# Reading a nanobody interface on a DUF86 protein

A glutamate on one helix is the landmark of this site on the DUF86 domain-containing protein from Alphaproteobacteria: the starting nanobody cradles it with the backbone of its CDR2 loop. Every structure and outcome here is a computed prediction, and no binding has been measured.

Target sequence: MGRTVLLRLSDIMDAISGIEAVIGQASFKSYTDNWGMQRAVERGLEIISEASRHIPDDLKELAPDIPWRQIAAIGNLLRHEYQRTDVRATWNIVGEHLPPLAAAIRLLTAEAERQERE

Starting nanobody: QLQLVESGGGLVQAGGSLRLSCTASGRTYTMGWFRQGPGKEREFVASIYWRIGSTYYADSVKGRFTISRDNAKNTLYLQMNSLKSEDTAVYYCAKINAWPLSDSYYLDDDDIVWGKGTRVTVSS

Predicted structure:
Amino acid sequence: MGRTVLLRLSDIMDAISGIEAVIGQASFKSYTDNWGMQRAVERGLEIISEASRHIPDDLKELAPDIPWRQIAAIGNLLRHEYQRTDVRATWNIVGEHLPPLAAAIRLLTAEAERQERE
Amino acid sequence: QLQLVESGGGLVQAGGSLRLSCTASGRTYTMGWFRQGPGKEREFVASIYWRIGSTYYADSVKGRFTISRDNAKNTLYLQMNSLKSEDTAVYYCAKINAWPLSDSYYLDDDDIVWGKGTRVTVSS
Repeated sequence: MGRTVLLRLSDIMDAISGIEAVIGQASFKSYTDNWGMQRAVERGLEIISEASRHIPDDLKELAPDIPWRQIAAIGNLLRHEYQRTDVRATWNIVGEHLPPLAAAIRLLTAEAERQERE
Repeated sequence: QLQLVESGGGLVQAGGSLRLSCTASGRTYTMGWFRQGPGKEREFVASIYWRIGSTYYADSVKGRFTISRDNAKNTLYLQMNSLKSEDTAVYYCAKINAWPLSDSYYLDDDDIVWGKGTRVTVSS
């Protein structure tokens, strides 16, 4: 696990932070009415999906409750099955799943940094 | 590892009410209830996003069943009112380990951690 892994973990954290900044204090209603905000969230989720494919499996084992396989797959669905993407689904992923993912990424980052110092 | 323990099943007369409980050991995210009636495949009943509280219901139970959770007790509930004979089934608590992008997202068995089930019998 080298500095490239730390860059991928940082990409995930940056995307989470970007999504949170774009949403700000928006309600679900205002999110539903904001085409641009929805597209930004979808793009942030694509970045998370792509970066997650580059995290080593042994590091992912530190956070087994995170559905890494499903996260790795959602980027393709967002790109190629866009008319099946539900506005409520992306909203729910942001509220429900990004906080646990952020906590997991912090854990993985700390472990990767520890391994780099050795 | 996550363990799911259901309780609250039993025999009830049609029109009656019953409350199921499911206690989870460990972190809880999206959770739900499924059921399997005699000679039928397992079917979705209700789900809840643990953190944000959003709920979903099968059409067959809307208005009669209410899913809820108690975060402090790490417990999922299903309040079942106006019970019908068709509601007779084994009810399963489930953790849904997925990031669905639509209501039509298909879940594999690998995406779900199942409880042992609790039997509900609705007599006429």

Numbering is sequential along each chain, without an antibody scheme. That glutamate is target Glu96, and it hydrogen-bonds to the backbone of binder Trp50, Arg51 and Ile52. Each round edits the parent, meaning the best design so far.

## CDR3 and the hydrophobic groove

Round 1 is Trp99Leu, and in the modelled complex it binds about as favorably as the parent. Binder Trp99, in CDR3, lies between helices, against target Pro67, Ile71, Ile74, Ile93, His97, Leu98 and Leu101. Leucine keeps target Ile74, Ile93 and His97 and adds Gln70. Meanwhile binder Arg27 gains contact with target Asp65, and binder Tyr29 with target Pro67 and His97, which may offset the smaller side chain. The parent keeps tryptophan.

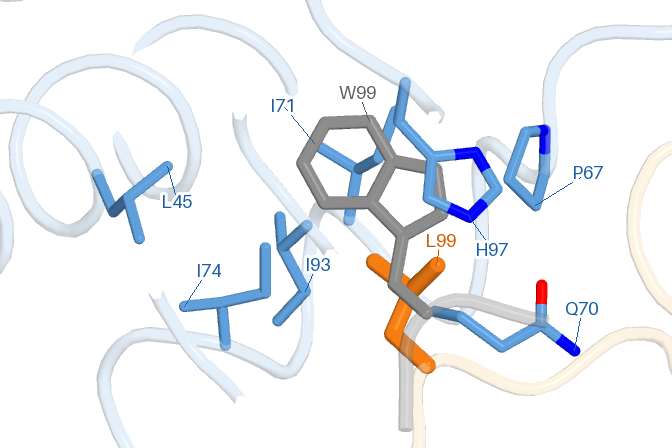
Trp99Leu, with the old side chain gray, the new one orange and target residues blue, including Pro67, Ile74, Ile93 and His97. Each close-up shows one of several predicted models, with close polar atoms joined by dashes; only those that persist from model to model count as bonds in the text.

In round 2, Pro100Leu increases the binder's predicted affinity. The proline only grazes target Ala89 and Ile93, whereas leucine rests against Ile74 and Ile93. Its longer nonpolar side chain probably covers this greasy surface better. Binder Leu101 gives up target Leu77, Leu78 and a backbone hydrogen bond with Asp86, while binder Tyr105 picks up target Leu77. Pro100Leu is carried forward.

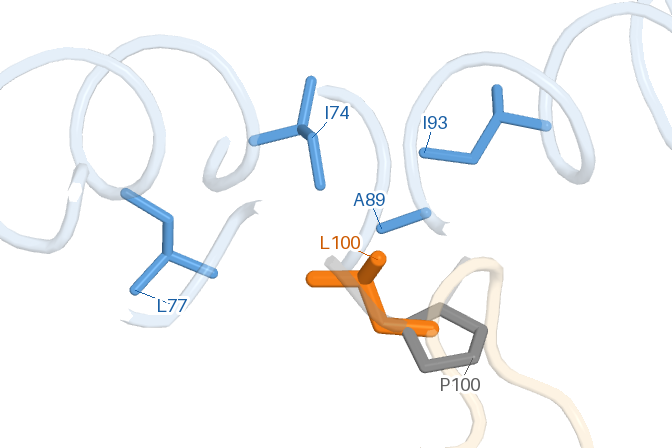
Pro100Leu with target Ile74, Leu77, Ala89 and Ile93.

## CDR2 against the Glu96 helix

Round 3, Ile52Leu + Ser104Gly, has lower predicted affinity than the parent. Like isoleucine, leucine at binder position 52 touches target Asn92, Gly95 and Glu96 and keeps the backbone hydrogen bond. Neither residue at binder position 104 makes lasting contact, so the contacts don't explain the drop. Altered branching or a more flexible CDR3 could be responsible.

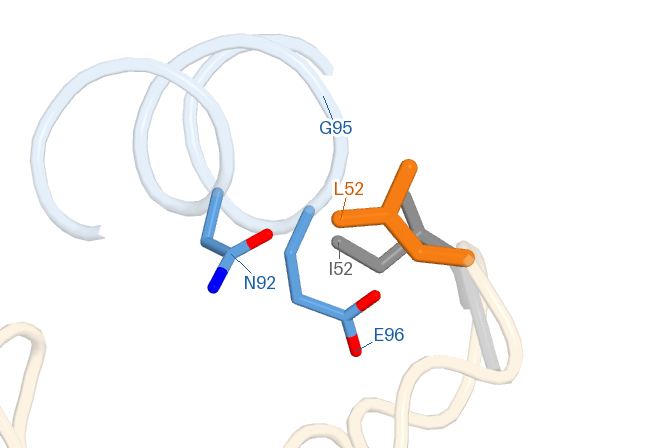
Ile52Leu with target Asn92, Gly95 and Glu96.

Round 4 tries Ile52Ser + Ser104Leu, and the expected effect on affinity is strongly detrimental. The variant has no reliable placement on the target, so there are no new contacts to read. Serine removes most of the hydrocarbon that lay against target Asn92, Gly95 and Glu96. That is a plausible cause, but it can't be separated from the added leucine.

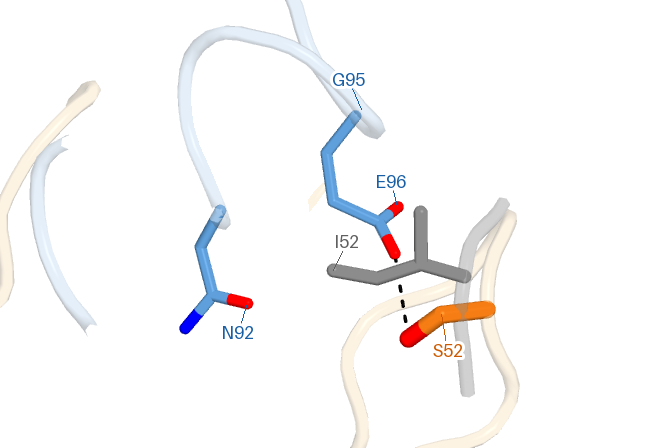
Ile52Ser with target Asn92, Gly95 and Glu96.

In round 5, Ile52Leu + Asp111Asn likely loses to the parent on predicted binding. Leucine again preserves the contacts at binder position 52. In CDR3, Asp111 has a salt bridge to target Arg69 and a hydrogen bond to Gln70, and neutral asparagine hardly reaches either. Binder Leu100 also leaves target Ile74 and Ile93. Losing the charge may hurt, though Ile52Leu is a suspect shared with round 3.

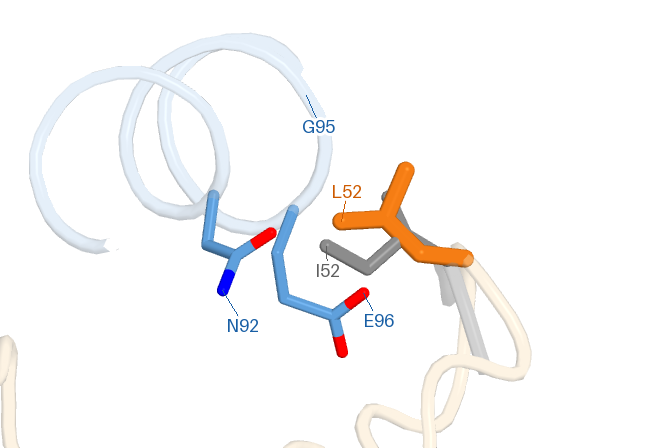
Ile52Leu beside target Asn92, Gly95 and Glu96.

## The groove and its flanks, Arg69 and Gly95

Round 6 is Trp99Asn, which binds far less favorably than the parent in simulation. The parent's tryptophan contacts target Pro67, Ile71, Ile93, His97 and Leu101, while the variant yields no trustworthy complex. A small polar amide is presumably a poor match for this groove, since burying it costs hydrogen bonds to water that nonpolar walls cannot replace.

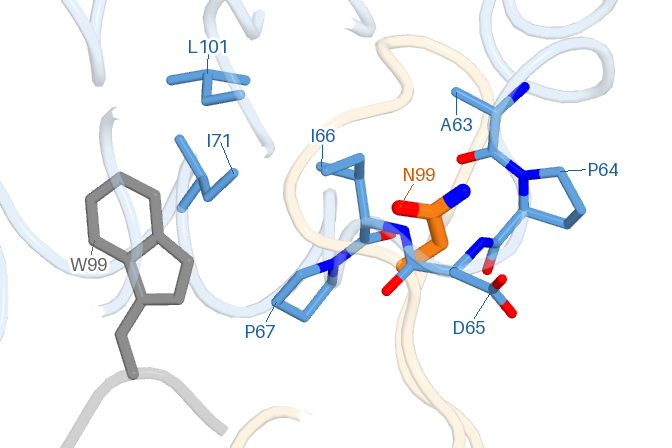
Trp99Asn laid onto the parent's pose, with target residues including Pro67, Ile71 and Leu101.

In round 7, Asp108Glu leaves the binder's predicted affinity about unchanged. Aspartate at this CDR3 position only skims target Arg69, and the longer glutamate reaches it to form a salt bridge. Binder Tyr105 loses target Leu77 at the same time. Surface ion pairs often earn little because water already solvates both partners well, which may apply here. The edit is not kept.

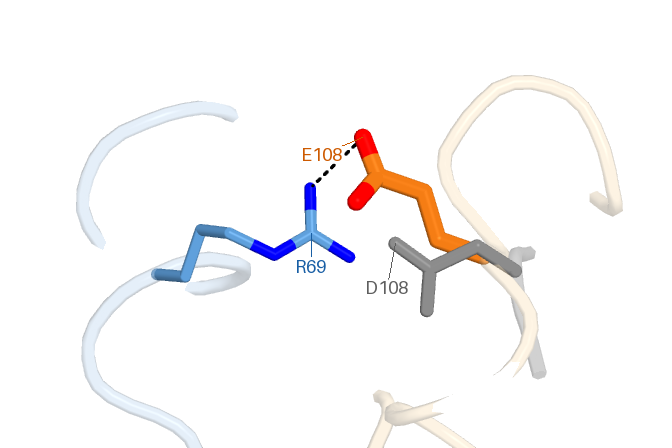
Asp108Glu with target Arg69.

For round 8, Ile52Tyr, computed affinity is far lower than the parent's. Isoleucine lies over target Gly95, between Asn92 and Glu96, and with tyrosine no dependable binding mode emerges. Glycine lets a partner approach a helix closely, so a large ring may not fit while the binder backbone stays bonded to target Glu96.

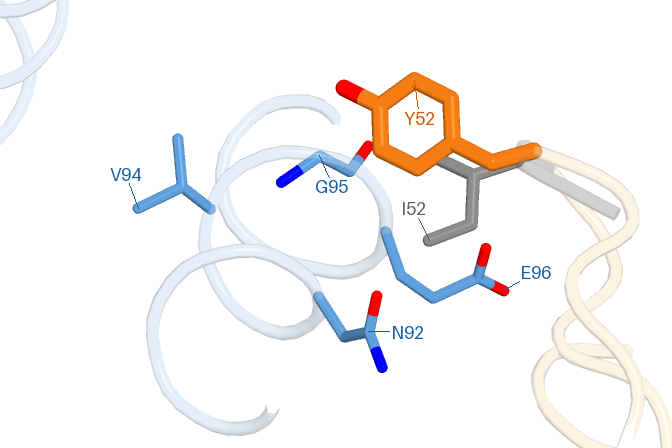
Ile52Tyr laid onto the parent's pose, with target Asn92, Val94, Gly95 and Glu96.

Round 9 tests Trp99Ile, and the predicted effect on affinity is detrimental. The binder shifts: isoleucine keeps target Ile93 but trades Pro67, Ile71, His97 and Leu101 for Gln70, Ile74 and Leu77. Binder Leu100 also loses target Ile74 and Ile93. Leucine tied in round 1, so size alone is an unlikely explanation. Side-chain shape or the changed neighbor at binder position 100 may matter.

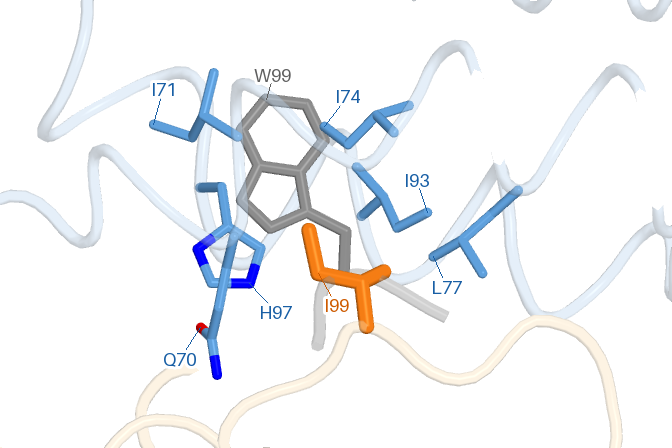
Trp99Ile, with the old binder laid onto the new pose, among target Gln70, Ile71, Ile74, Leu77, Ile93 and His97.

In round 10, Ile52Val + Asp103Glu + Asp108Gln likely ties with the parent on modelled binding. Valine loses target Asn92 but holds Gly95 and Glu96, while binder position 103 has no persistent contact before or after. Binder Gln108 hydrogen-bonds to target Arg69, and binder Asp110 gains a salt bridge to the same arginine. Either valine is tolerated or those gains mask its cost. The parent is unchanged.

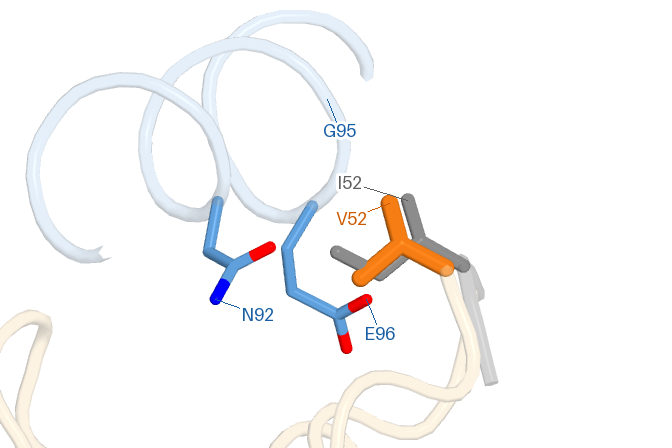
Ile52Val with target Asn92, Gly95 and Glu96.

Round 11 is Ile52Thr, and the simulated complex is less favorable than the parent's. Threonine behaves like valine, losing target Asn92 while keeping Gly95, Glu96 and the backbone hydrogen bond. The two have similar shapes, so a hydroxyl in place of a methyl may be the problem, although valine came with other edits. New contacts from binder Arg27 and Tyr29 to target Asp65 do not rescue it.

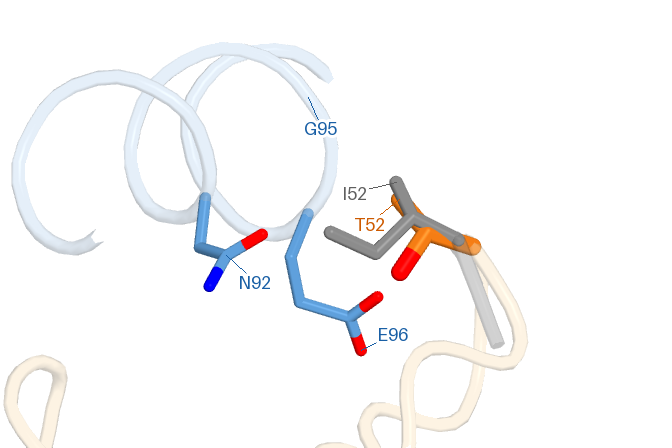
Ile52Thr with target Asn92, Gly95 and Glu96.

## The loops around Glu96 and along the groove

In round 12, Tyr29His + Thr30Val + Asp108Gln greatly increases the binder's predicted affinity. In CDR1, Tyr29 rests only on target Pro100. Histidine keeps that contact, adds target His97 and Glu96, and hydrogen-bonds to the glutamate, a natural partner for an imidazole NH. Binder position 30 stays at the fringe of target His97, and binder position 108 at the fringe of target Arg69.

Elsewhere, binder Asp110 gains a salt bridge to target Arg69. Binder Leu101 returns to target Leu77 and Leu78 as binder Leu100 leaves target Ile74 and Ile93. Histidine makes the most visible local change, but no edit is isolated, so the credit belongs to the set. All three are carried forward.

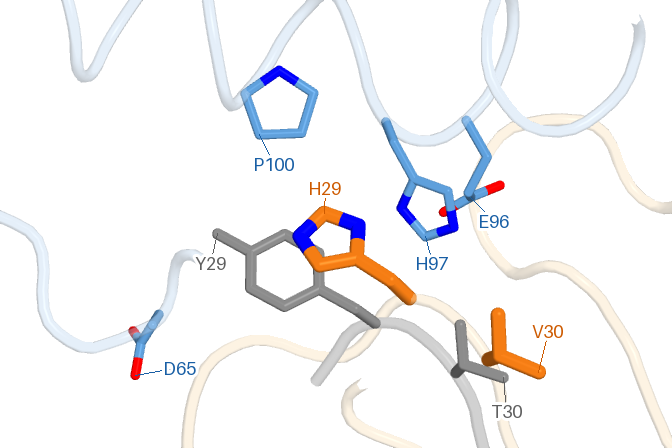
Tyr29His + Thr30Val with target Asp65, Glu96, His97 and Pro100.

Round 13, Ile52Val + Leu101Val + Asp111Tyr, has far lower predicted affinity than the parent. No credible docked arrangement results, so only the old contacts offer clues. Binder Leu101 lies against target Ile74, Leu77 and Leu78, with a backbone hydrogen bond to Asp86, and valine has less reach. Tyrosine at binder position 111 adds bulk and removes the charge paired with target Arg69. Since Ile52Val was part of a tie, the other edits are likelier causes.

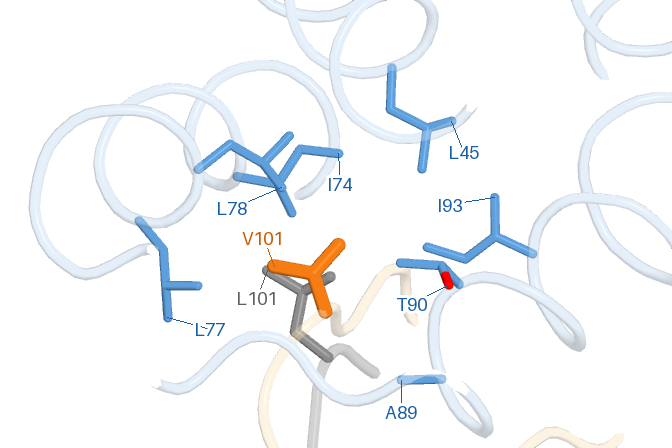
Leu101Val with target residues including Ile74, Leu77, Leu78 and Ile93.

Round 14 tries Arg51Gln + Tyr106Pro, and the expected effect on affinity is beneficial. Glutamine keeps arginine's packing and backbone hydrogen bond with target Glu96 but drops Pro99. Binder position 106 has no regular target contact as either residue.

CDR3 nevertheless rearranges. Binder Asn97 meets target Pro67, and binder Leu100 gains target Leu77 and a backbone hydrogen bond to Gln70. Binder Leu101 releases target Leu77 and Leu78, and binder Asp111 loses its hydrogen bond to target Gln70. Proline may favor this loop shape by restricting the backbone, but neither edit is tested alone. Both join the parent.

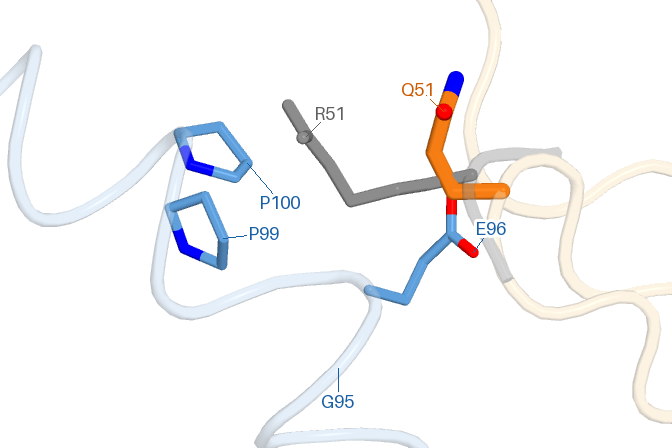
Arg51Gln with target Gly95, Glu96, Pro99 and Pro100.

In round 15, Trp99Met likely loses to the parent on predicted binding, and by a wide margin. Methionine keeps much of the groove and the backbone hydrogen bond to target Gln70, but no longer reaches target Leu98 and Leu101. Binder Ser104 also loses its hydrogen bond to target Glu81, as does binder Tyr105 to the backbone of target Gln70. In this version of the loop, the rigid indole may both fill the groove and position the residues that follow.

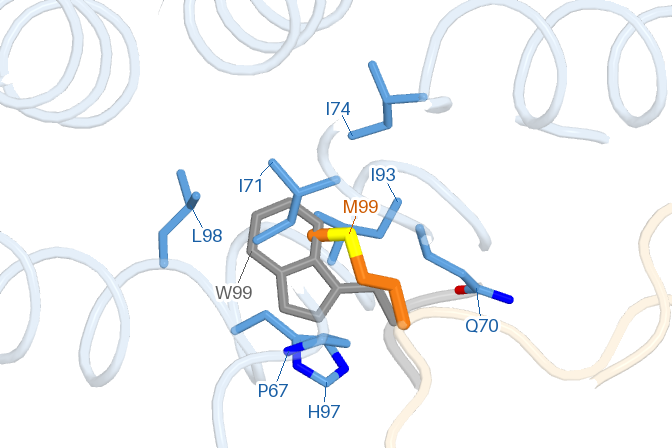
Trp99Met with target Pro67, Gln70, Ile71, Ile74, Ile93, His97 and Leu98.

Round 16 is His29Thr + Ser104Ala, which is modelled to bind about as favorably as the parent. Threonine still touches target Glu96 but loses the hydrogen bond and the contact with target Pro100. Alanine gives up serine's hydrogen bond to target Glu81 and only brushes Leu77 and His80. Neither bond appears essential, which cautions against explaining round 12 by the histidine's bond alone. The edits are not kept.

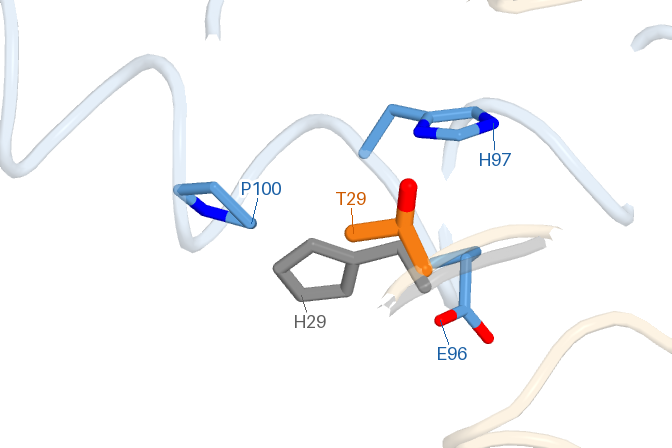
His29Thr with target Glu96, His97 and Pro100.

In round 17, Tyr49Arg sharply decreases the binder's predicted affinity. The CDR2 tyrosine lies against target Asn92 and Glu96, whereas arginine scarcely meets either, despite a charge that complements the glutamate. Binder His29 and the backbone of binder Trp50 both lose their hydrogen bonds to target Glu96. New contacts with target Pro64, Arg69 and His97 do not compensate. The ring probably helps seat the loops around the glutamate.

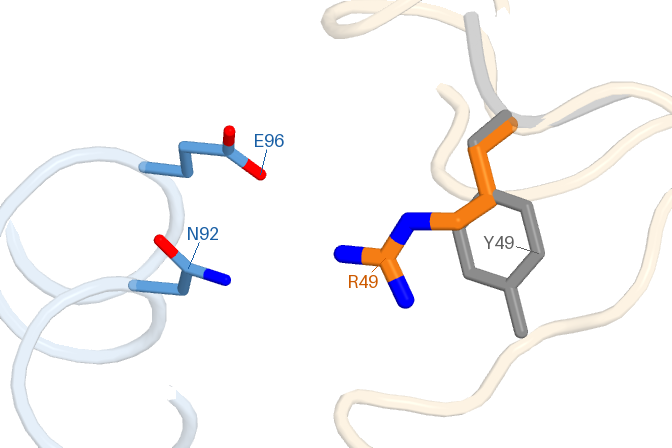
Tyr49Arg, with the old binder laid onto the new pose, beside target Asn92 and Glu96.

## The whole interface

The best design overall comes from round 14 and carries Tyr29His + Thr30Val + Arg51Gln + Pro100Leu + Tyr106Pro + Asp108Gln. It is predicted to bind far better than the start, and its interface is modelled with confidence.

Final nanobody: QLQLVESGGGLVQAGGSLRLSCTASGRTHVMGWFRQGPGKEREFVASIYWQIGSTYYADSVKGRFTISRDNAKNTLYLQMNSLKSEDTAVYYCAKINAWLLSDSYPLQDDDIVWGKGTRVTVSS

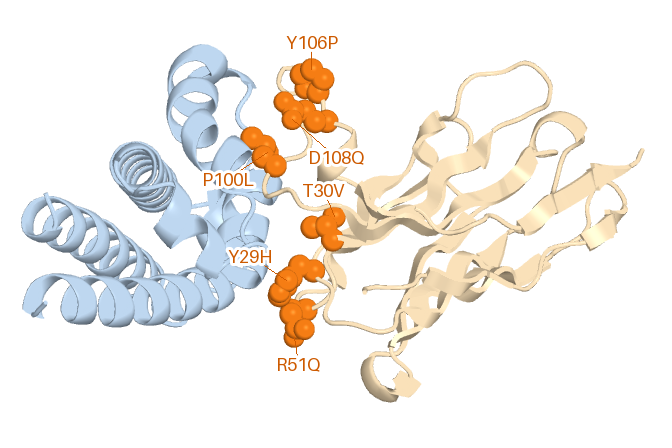
The final complex, with the target pale blue, the binder pale orange and side chains that differ from the start as orange spheres.

In the target's groove, the predictions favor tryptophan at binder position 99, followed by a nonpolar leucine in place of proline at 100. Asparagine, isoleucine and methionine at 99 all fare worse, and leucine's tie is seen in the starting background, the only one where it is tried.

Around target Glu96, they favor intact CDR2 backbone hydrogen bonds, tyrosine at binder position 49 and a compact, nonpolar, beta-branched residue at 52. Isoleucine is the best-supported choice there, and valine may be acceptable. Histidine and threonine both appear workable at binder position 29.

Near target Arg69, the favored design offers binder Asp110 and Asp111 alongside neutral Gln108. Both variants that replace Asp111 fare worse, though each carries other edits, and an added salt bridge from position 108 brings no predicted gain. The main things to avoid in the binder are a small polar residue at 99, polar or bulky residues at 52, and trading the ring at 49 for arginine.